Biochemist: The target is a bacterial Pleckstrin homology domain-containing protein from unclassified Candidatus Epulonipiscium.

Target sequence: MMNIINGKLKKVENNEFTELLNPLLVDGEGIVATYKAINDGIVFTNRRIIGLDFKGLTGKKIRYTSIPYSKLLFYYIETAGFADFDCELEIWLSLSESIKLNFASGADIGEVGKIIASYSK

Starting minibinder: DRRPFVYFFMSPDAKRELFQMAYDALRRVTDPERRRRIERLMDEIRNTDDDRVKYRAVREIIDARREAEQ

Predicted complex (target, then binder):
């Protein structure tokens, strides 16, 4: 898995990417949490994690990455401690493929863990 | 409050797959030092309650498997 996020993710409103995502969502799919970096976005739905990569916007294209929760093999969450420090999530899709996500201070990493646990059955 | 927050989740199926990979690596590796390293990593995964240590051991077994394929 390539690194689809080049910055620290900050929580934003769930309507941030509505126009981009509405054509892609299936019946019964709802956005649970939305995070944004400078050139990237991560959206947690009740079915999957959707990555948005805006790096090629000069070419008018956005890369979408869809990761169903059923494809997660294991994951690891770490924060630096008691203060609002940066948090790290590493998700493994197989024993050879992982995605690393960095969240800015103030992000509720416990929320991210609960979302993944709730929908990864 | 100053303590790191760490959480590692690995399903029993994922653990089984990891150990199968480690056993496969042991079939290929003949260097006694590299074999002992893999065996120690498996023991750490079985025995530790420290999620950071466990995750590091998982990562190192994956790396050792890649080395065995070279």

Structural biologist: Every structure and binding outcome here is computed, and none is measured.

Biochemist: The first design swaps A14G in the binder's first helix, where alanine rests against target L73. What happens?

Structural biologist: It is predicted to bind better and becomes the incumbent. Glycine only grazes target L73 and F74, but binder S11 gains hydrogen bonds to the backbone of target L72 and L73, and binder E17 reaches L73. Removing the methyl probably lets this region settle closer.

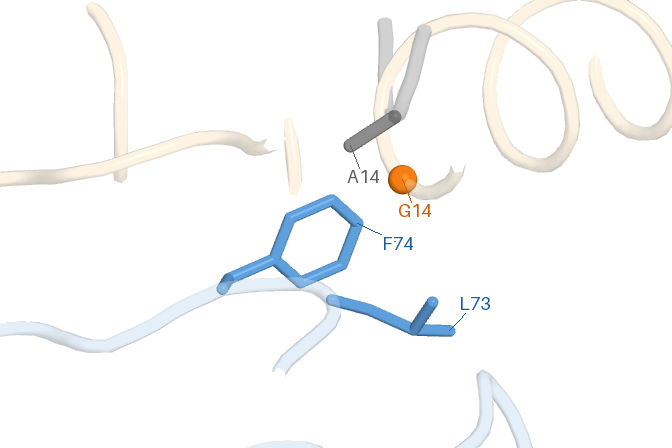
A14G beside target L73 and F74, with the old side chain gray, the new orange and target residues blue. Each close-up shows one of several predicted models, with close polar atoms joined by dashes; the text counts only contacts that most of the models share.

Biochemist: Next come R3N, Y7R and R52Y. Binder R3 brushes target T79, Y7 lies against target Y75 while pairing backbones with I77, and R52 forms a salt bridge with target E78.

Structural biologist: Predicted affinity is far lower, with no reliable binding pose. Losing the salt bridge may contribute, but the swaps cannot be separated.

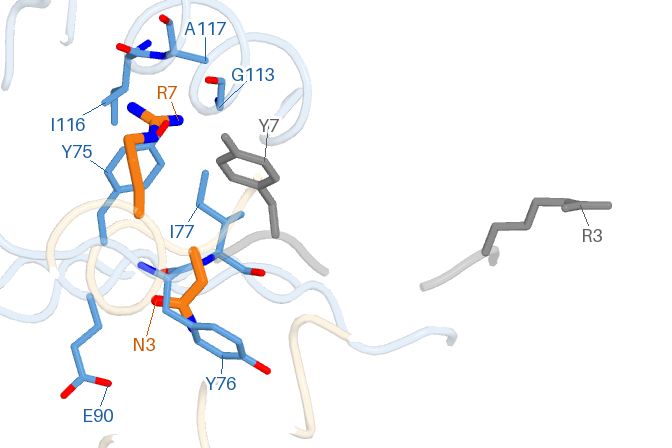
Y7R and R3N overlaid on the incumbent's pose, near target Y75, Y76 and I77.

Biochemist: What about Y7H alone, at that strand position against target Y75?

Structural biologist: It is predicted to be neutral, so the incumbent stays. Histidine keeps the packing and backbone pairing and adds a hydrogen bond to Y75. A smaller polar ring apparently serves equally well.

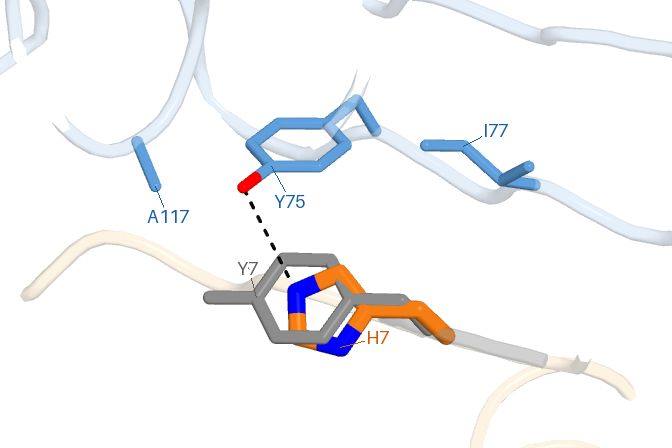
Y7H with target Y75, I77 and A117.

Biochemist: Now G14S, Y55E and I62F. Binder G14 skims target L73 and F74. In the third helix, Y55 contacts target Y76 and W92 and hydrogen-bonds to E90 and W92, while I62 leans on W92.

Structural biologist: The set is predicted to impair binding severely, and no dependable pose emerges. One suspect is the glutamate, which would put a negative charge beside target E90.

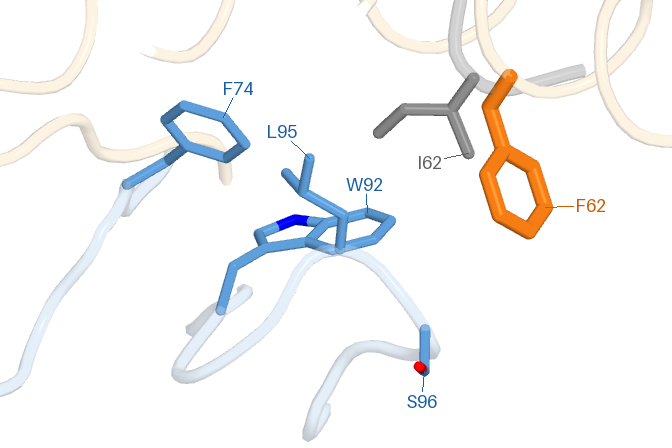
I62F overlaid on the incumbent's pose, near target F74, W92 and L95.

Biochemist: And Y7V, F9G and M10I, all in the binder's strand? Y7 and F9 both rest on target Y75, and M10 on target F74.

Structural biologist: This design is predicted to bind much worse. Backbone pairing survives and I10 still meets F74, but neither V7 nor G9 covers Y75. Binder F8 also loses target F74, and R52 its salt bridge. Stripping both rings from Y75 may be too much.

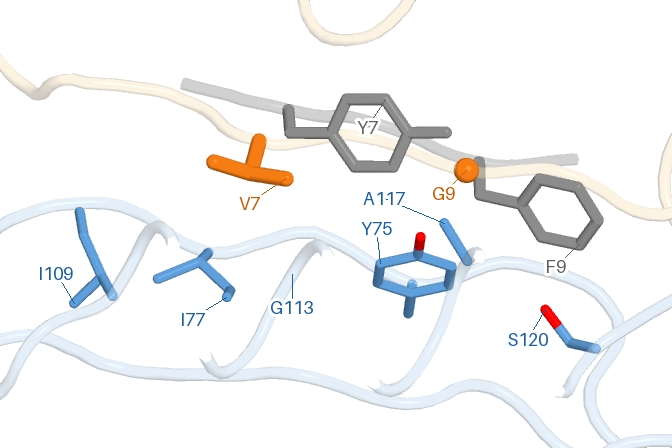
Y7V and F9G with target Y75, I77 and A117.

Biochemist: Take F8Y, S11Y and R52H. Binder F8 sits against target F74 and Y76, S11 bonds to the backbone of target L72 and L73, and R52 pairs with target E78.

Structural biologist: Together they are predicted to be strongly deleterious, leaving the pose uncertain. Tyrosine may be too bulky for serine's niche, though any of the three could be responsible.

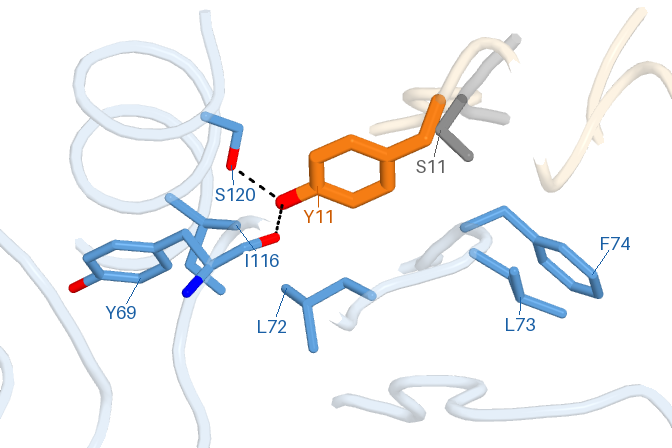
S11Y near target L72, L73 and F74.

Biochemist: How does E17Q fare? That first-helix glutamate touches target L73 and L95.

Structural biologist: Predicted affinity is essentially unchanged, and the incumbent stands. Glutamine touches the same leucines, suggesting the contact depends on the side chain's carbons more than its charge.

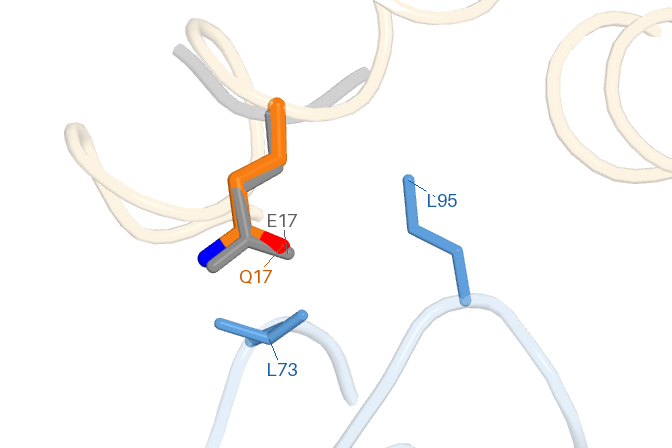
E17Q with target L73 and L95.

Biochemist: And Y55A, at the tyrosine that engages target Y76, E90 and W92?

Structural biologist: Predicted affinity drops sharply. Alanine retains only the Y76 contact, losing both hydrogen bonds and the packing against W92. Binder R52's salt bridge goes too. Tyrosine seems to anchor this helix, offering a ring to the aromatics and a hydroxyl for hydrogen bonding.

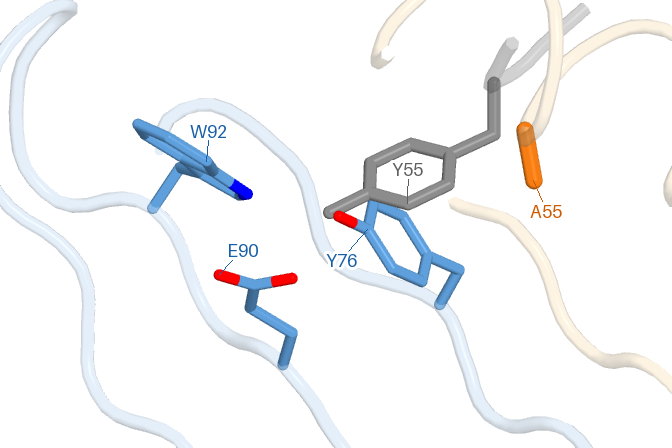
Y55A with target Y76, E90 and W92.

Biochemist: Next are F8Y, F9S and R59E. Binder F8 contacts target F74 and Y76, F9 lies along target Y75, and R59 just reaches target E90.

Structural biologist: The design is predicted to bind far worse and finds no convincing pose. Making two strand residues more polar could hurt, as could placing an acid near E90.

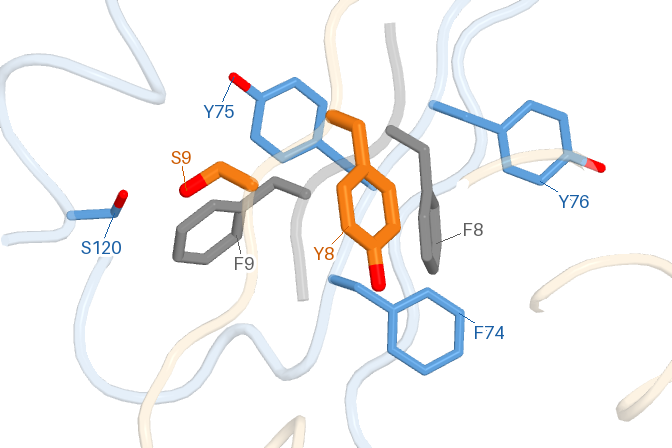
F9S and F8Y near target F74, Y75 and Y76.

Biochemist: What if F8Y comes with R3T and V58L? Binder R3 grazes target T79, while V58 shares target F74 with F8.

Structural biologist: That is predicted to impair binding greatly, again without a trustworthy pose. Enlarging two residues that meet F74 might crowd it, though F8Y recurs in these losses.

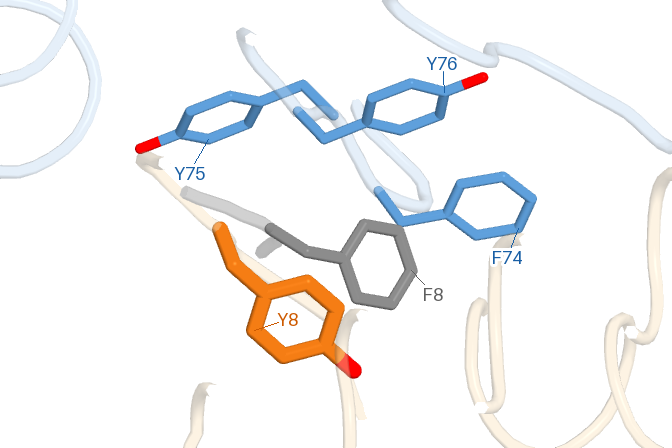
F8Y near target F74, Y75 and Y76.

Biochemist: Then Y7F, F8V and R52N, changing the binder residues against target Y75, the F74 and Y76 pair, and E78, respectively?

Structural biologist: Predicted affinity is much lower. Binder F7 touches target Y75, I77 and A117, but V8 hardly reaches the target and N52 makes no lasting contact. The shorter side chains at 8 and 52 are the likelier causes.

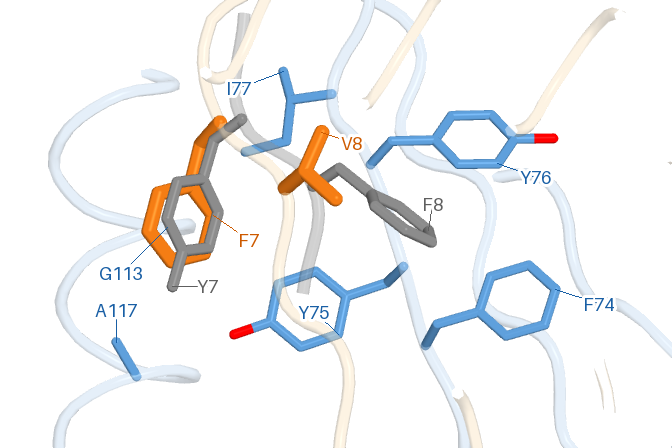
Y7F and F8V with target F74, Y75, Y76 and I77.

Biochemist: Consider F5I, F9L and K15M. Binder F5 covers target I77 and T79 and pairs backbones with T79, F9 rests on target Y75, and K15 skirts target F74.

Structural biologist: The combination is predicted to be highly deleterious. Binder L9 keeps Y75, but I5 loses I77, M15 has no persistent contact, and Y55 loses its hydrogen bond to target W92. Position 5 may need the ring's reach.

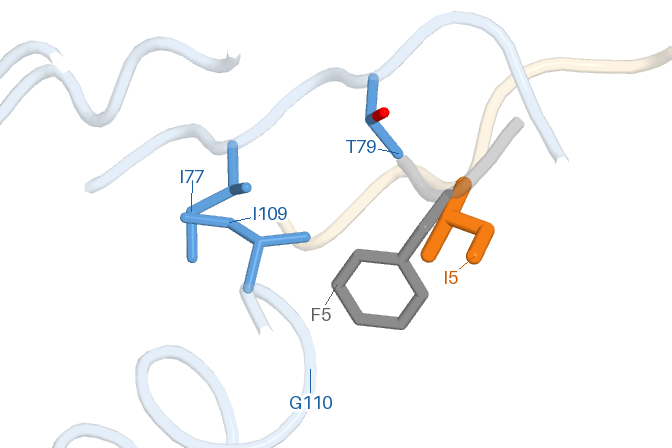
F5I with target I77, T79 and I109.

Biochemist: How about F8Y, E17R and Y55V? Binder F8 meets target F74 and Y76, E17 meets target L73 and L95, and Y55 spans target Y76, E90 and W92.

Structural biologist: This one is predicted to bind far worse, with its placement unresolved. Valine cannot make tyrosine's hydrogen bonds, so the result fits Y55A, although the other swaps may contribute.

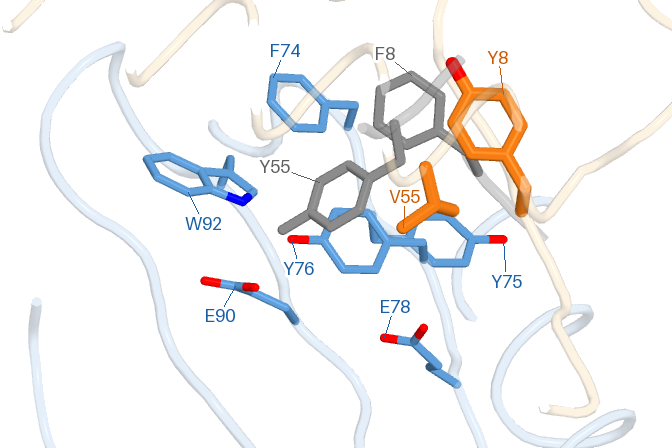
Y55V and F8Y near target F74, Y76, E90 and W92.

Biochemist: Now D1Y, R2H and V58M. The binder's first two residues brush target G81, and V58 touches target F74.

Structural biologist: The net effect is predicted to be neutral, so none is kept. The tip still only skims the target. Binder M58 holds F74 and adds target W92, while Y55 loses its hydrogen bond there, perhaps an even trade.

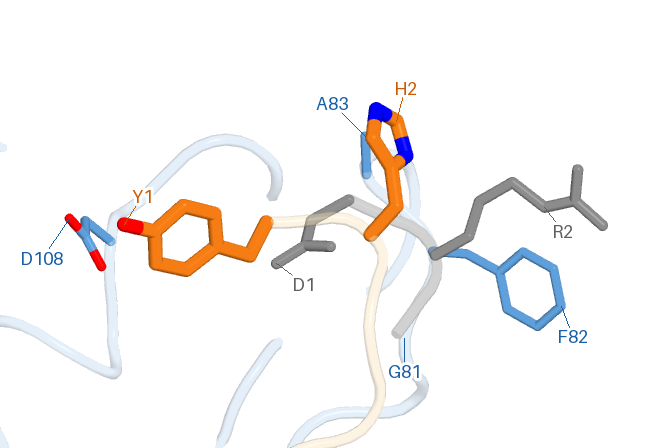
R2H and D1Y near target G81, F82 and A83.

Biochemist: And P4V, just before the binder's strand, where proline lightly touches target T79?

Structural biologist: It is predicted to bind worse, and the pose moves. Binder V4 takes over F5's backbone pairing with T79, and V6 now pairs with target I77. Proline lacks a backbone NH, so it may prevent this slip in strand alignment.

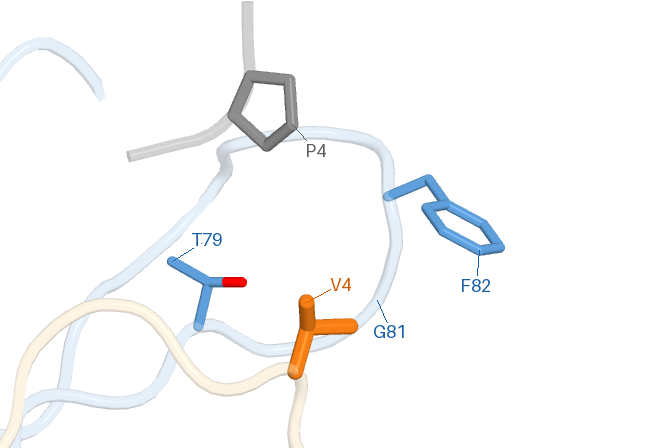
P4V with the old binder overlaid on the new pose, near target T79, G81 and F82.

Biochemist: What does F8Y do alone, at the ring against target F74 and Y76?

Structural biologist: It is predicted to be severely deleterious, with no credible pose. The snug aromatic site probably cannot accommodate an extra hydroxyl. This swap could suffice to explain the earlier losses containing it, so those say little about its companions.

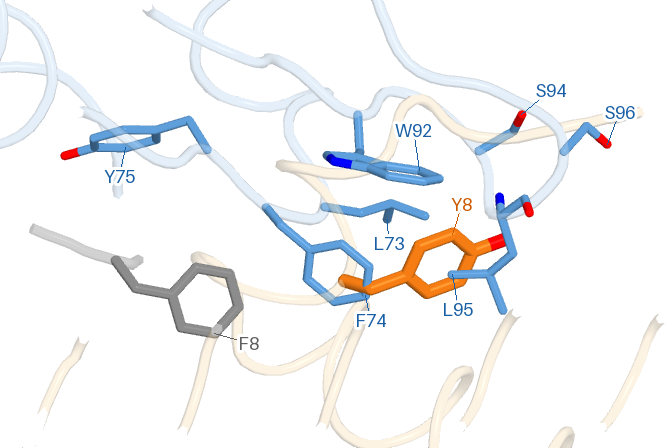
F8Y overlaid on the incumbent's pose, near target F74, Y75 and W92.

Biochemist: Next, F5L, S11M and I62G. Binder F5 contacts target I77 and T79, S11 bonds to the backbone of target L72 and L73, and I62 touches target W92.

Structural biologist: Predicted affinity falls steeply, and no pose is well supported. Methionine lacks serine's hydroxyl, and glycine removes packing and may weaken the helix, but their individual costs are unknown.

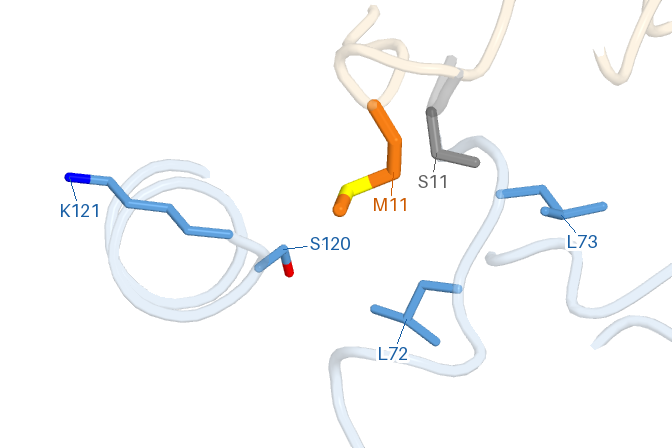
S11M near target L72, L73 and S120.

Biochemist: And Y7H, F9G and M21A? Binder Y7 and F9 lie against target Y75, and M21, in the first helix, against target L95.

Structural biologist: The trio is predicted to improve binding and becomes the incumbent. Binder H7 packs against and hydrogen-bonds to Y75, while G9 keeps its backbone pairing. Binder A21 scarcely touches L95, but I62 now meets it, and V6 gains target E78. Smaller side chains may permit a closer fit, and unlike in the earlier F9G design, a ring remains on Y75. Y7H alone is predicted to be neutral, and no single swap can take the credit.

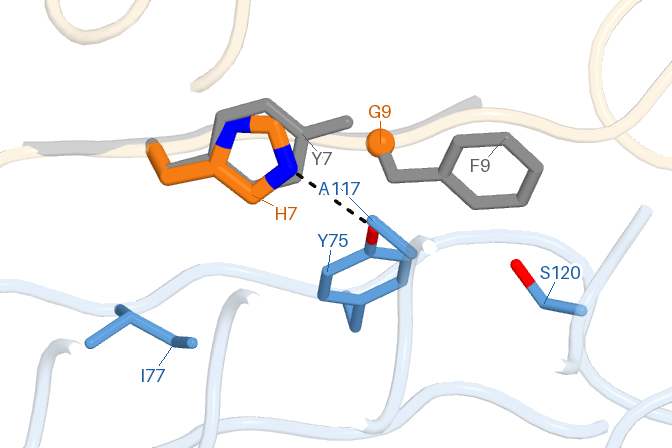
Y7H and F9G with target Y75, I77 and A117.

Biochemist: Which design is best overall?

Structural biologist: That one, carrying Y7H, F9G, A14G and M21A. It is predicted to bind far better than the start, with a confidently modelled interface.

Final sequence: DRRPFVHFGMSPDGKRELFQAAYDALRRVTDPERRRRIERLMDEIRNTDDDRVKYRAVREIIDARREAEQ

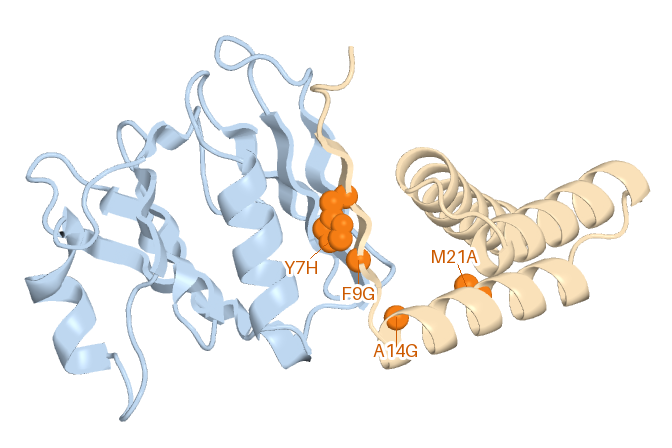
The final complex, with the target pale blue, the binder pale orange and the changed side chains as orange spheres.

Biochemist: So what does this target want from a binder?

Structural biologist: The predictions favor a strand whose positions 5, 7 and 9 pair backbones with target T79, I77 and Y75, apparently kept aligned by binder P4. The clearest side-chain preferences are binder F8 against target F74 and Y76, and binder Y55 engaging target Y76, E90 and W92.

They also favor glycine at binder position 14 and tyrosine or histidine at 7, while 9 and 21 can be small in the final combination. Less directly, they support binder F5 on target I77, S11 bonding to the target backbone, R52 opposite target E78, and hydrophobic residues at 58 and 62 against target F74 and W92. They argue against adding a hydroxyl to binder F8, shrinking Y55 or replacing P4 with valine, and more tentatively against leaving target Y75 uncovered.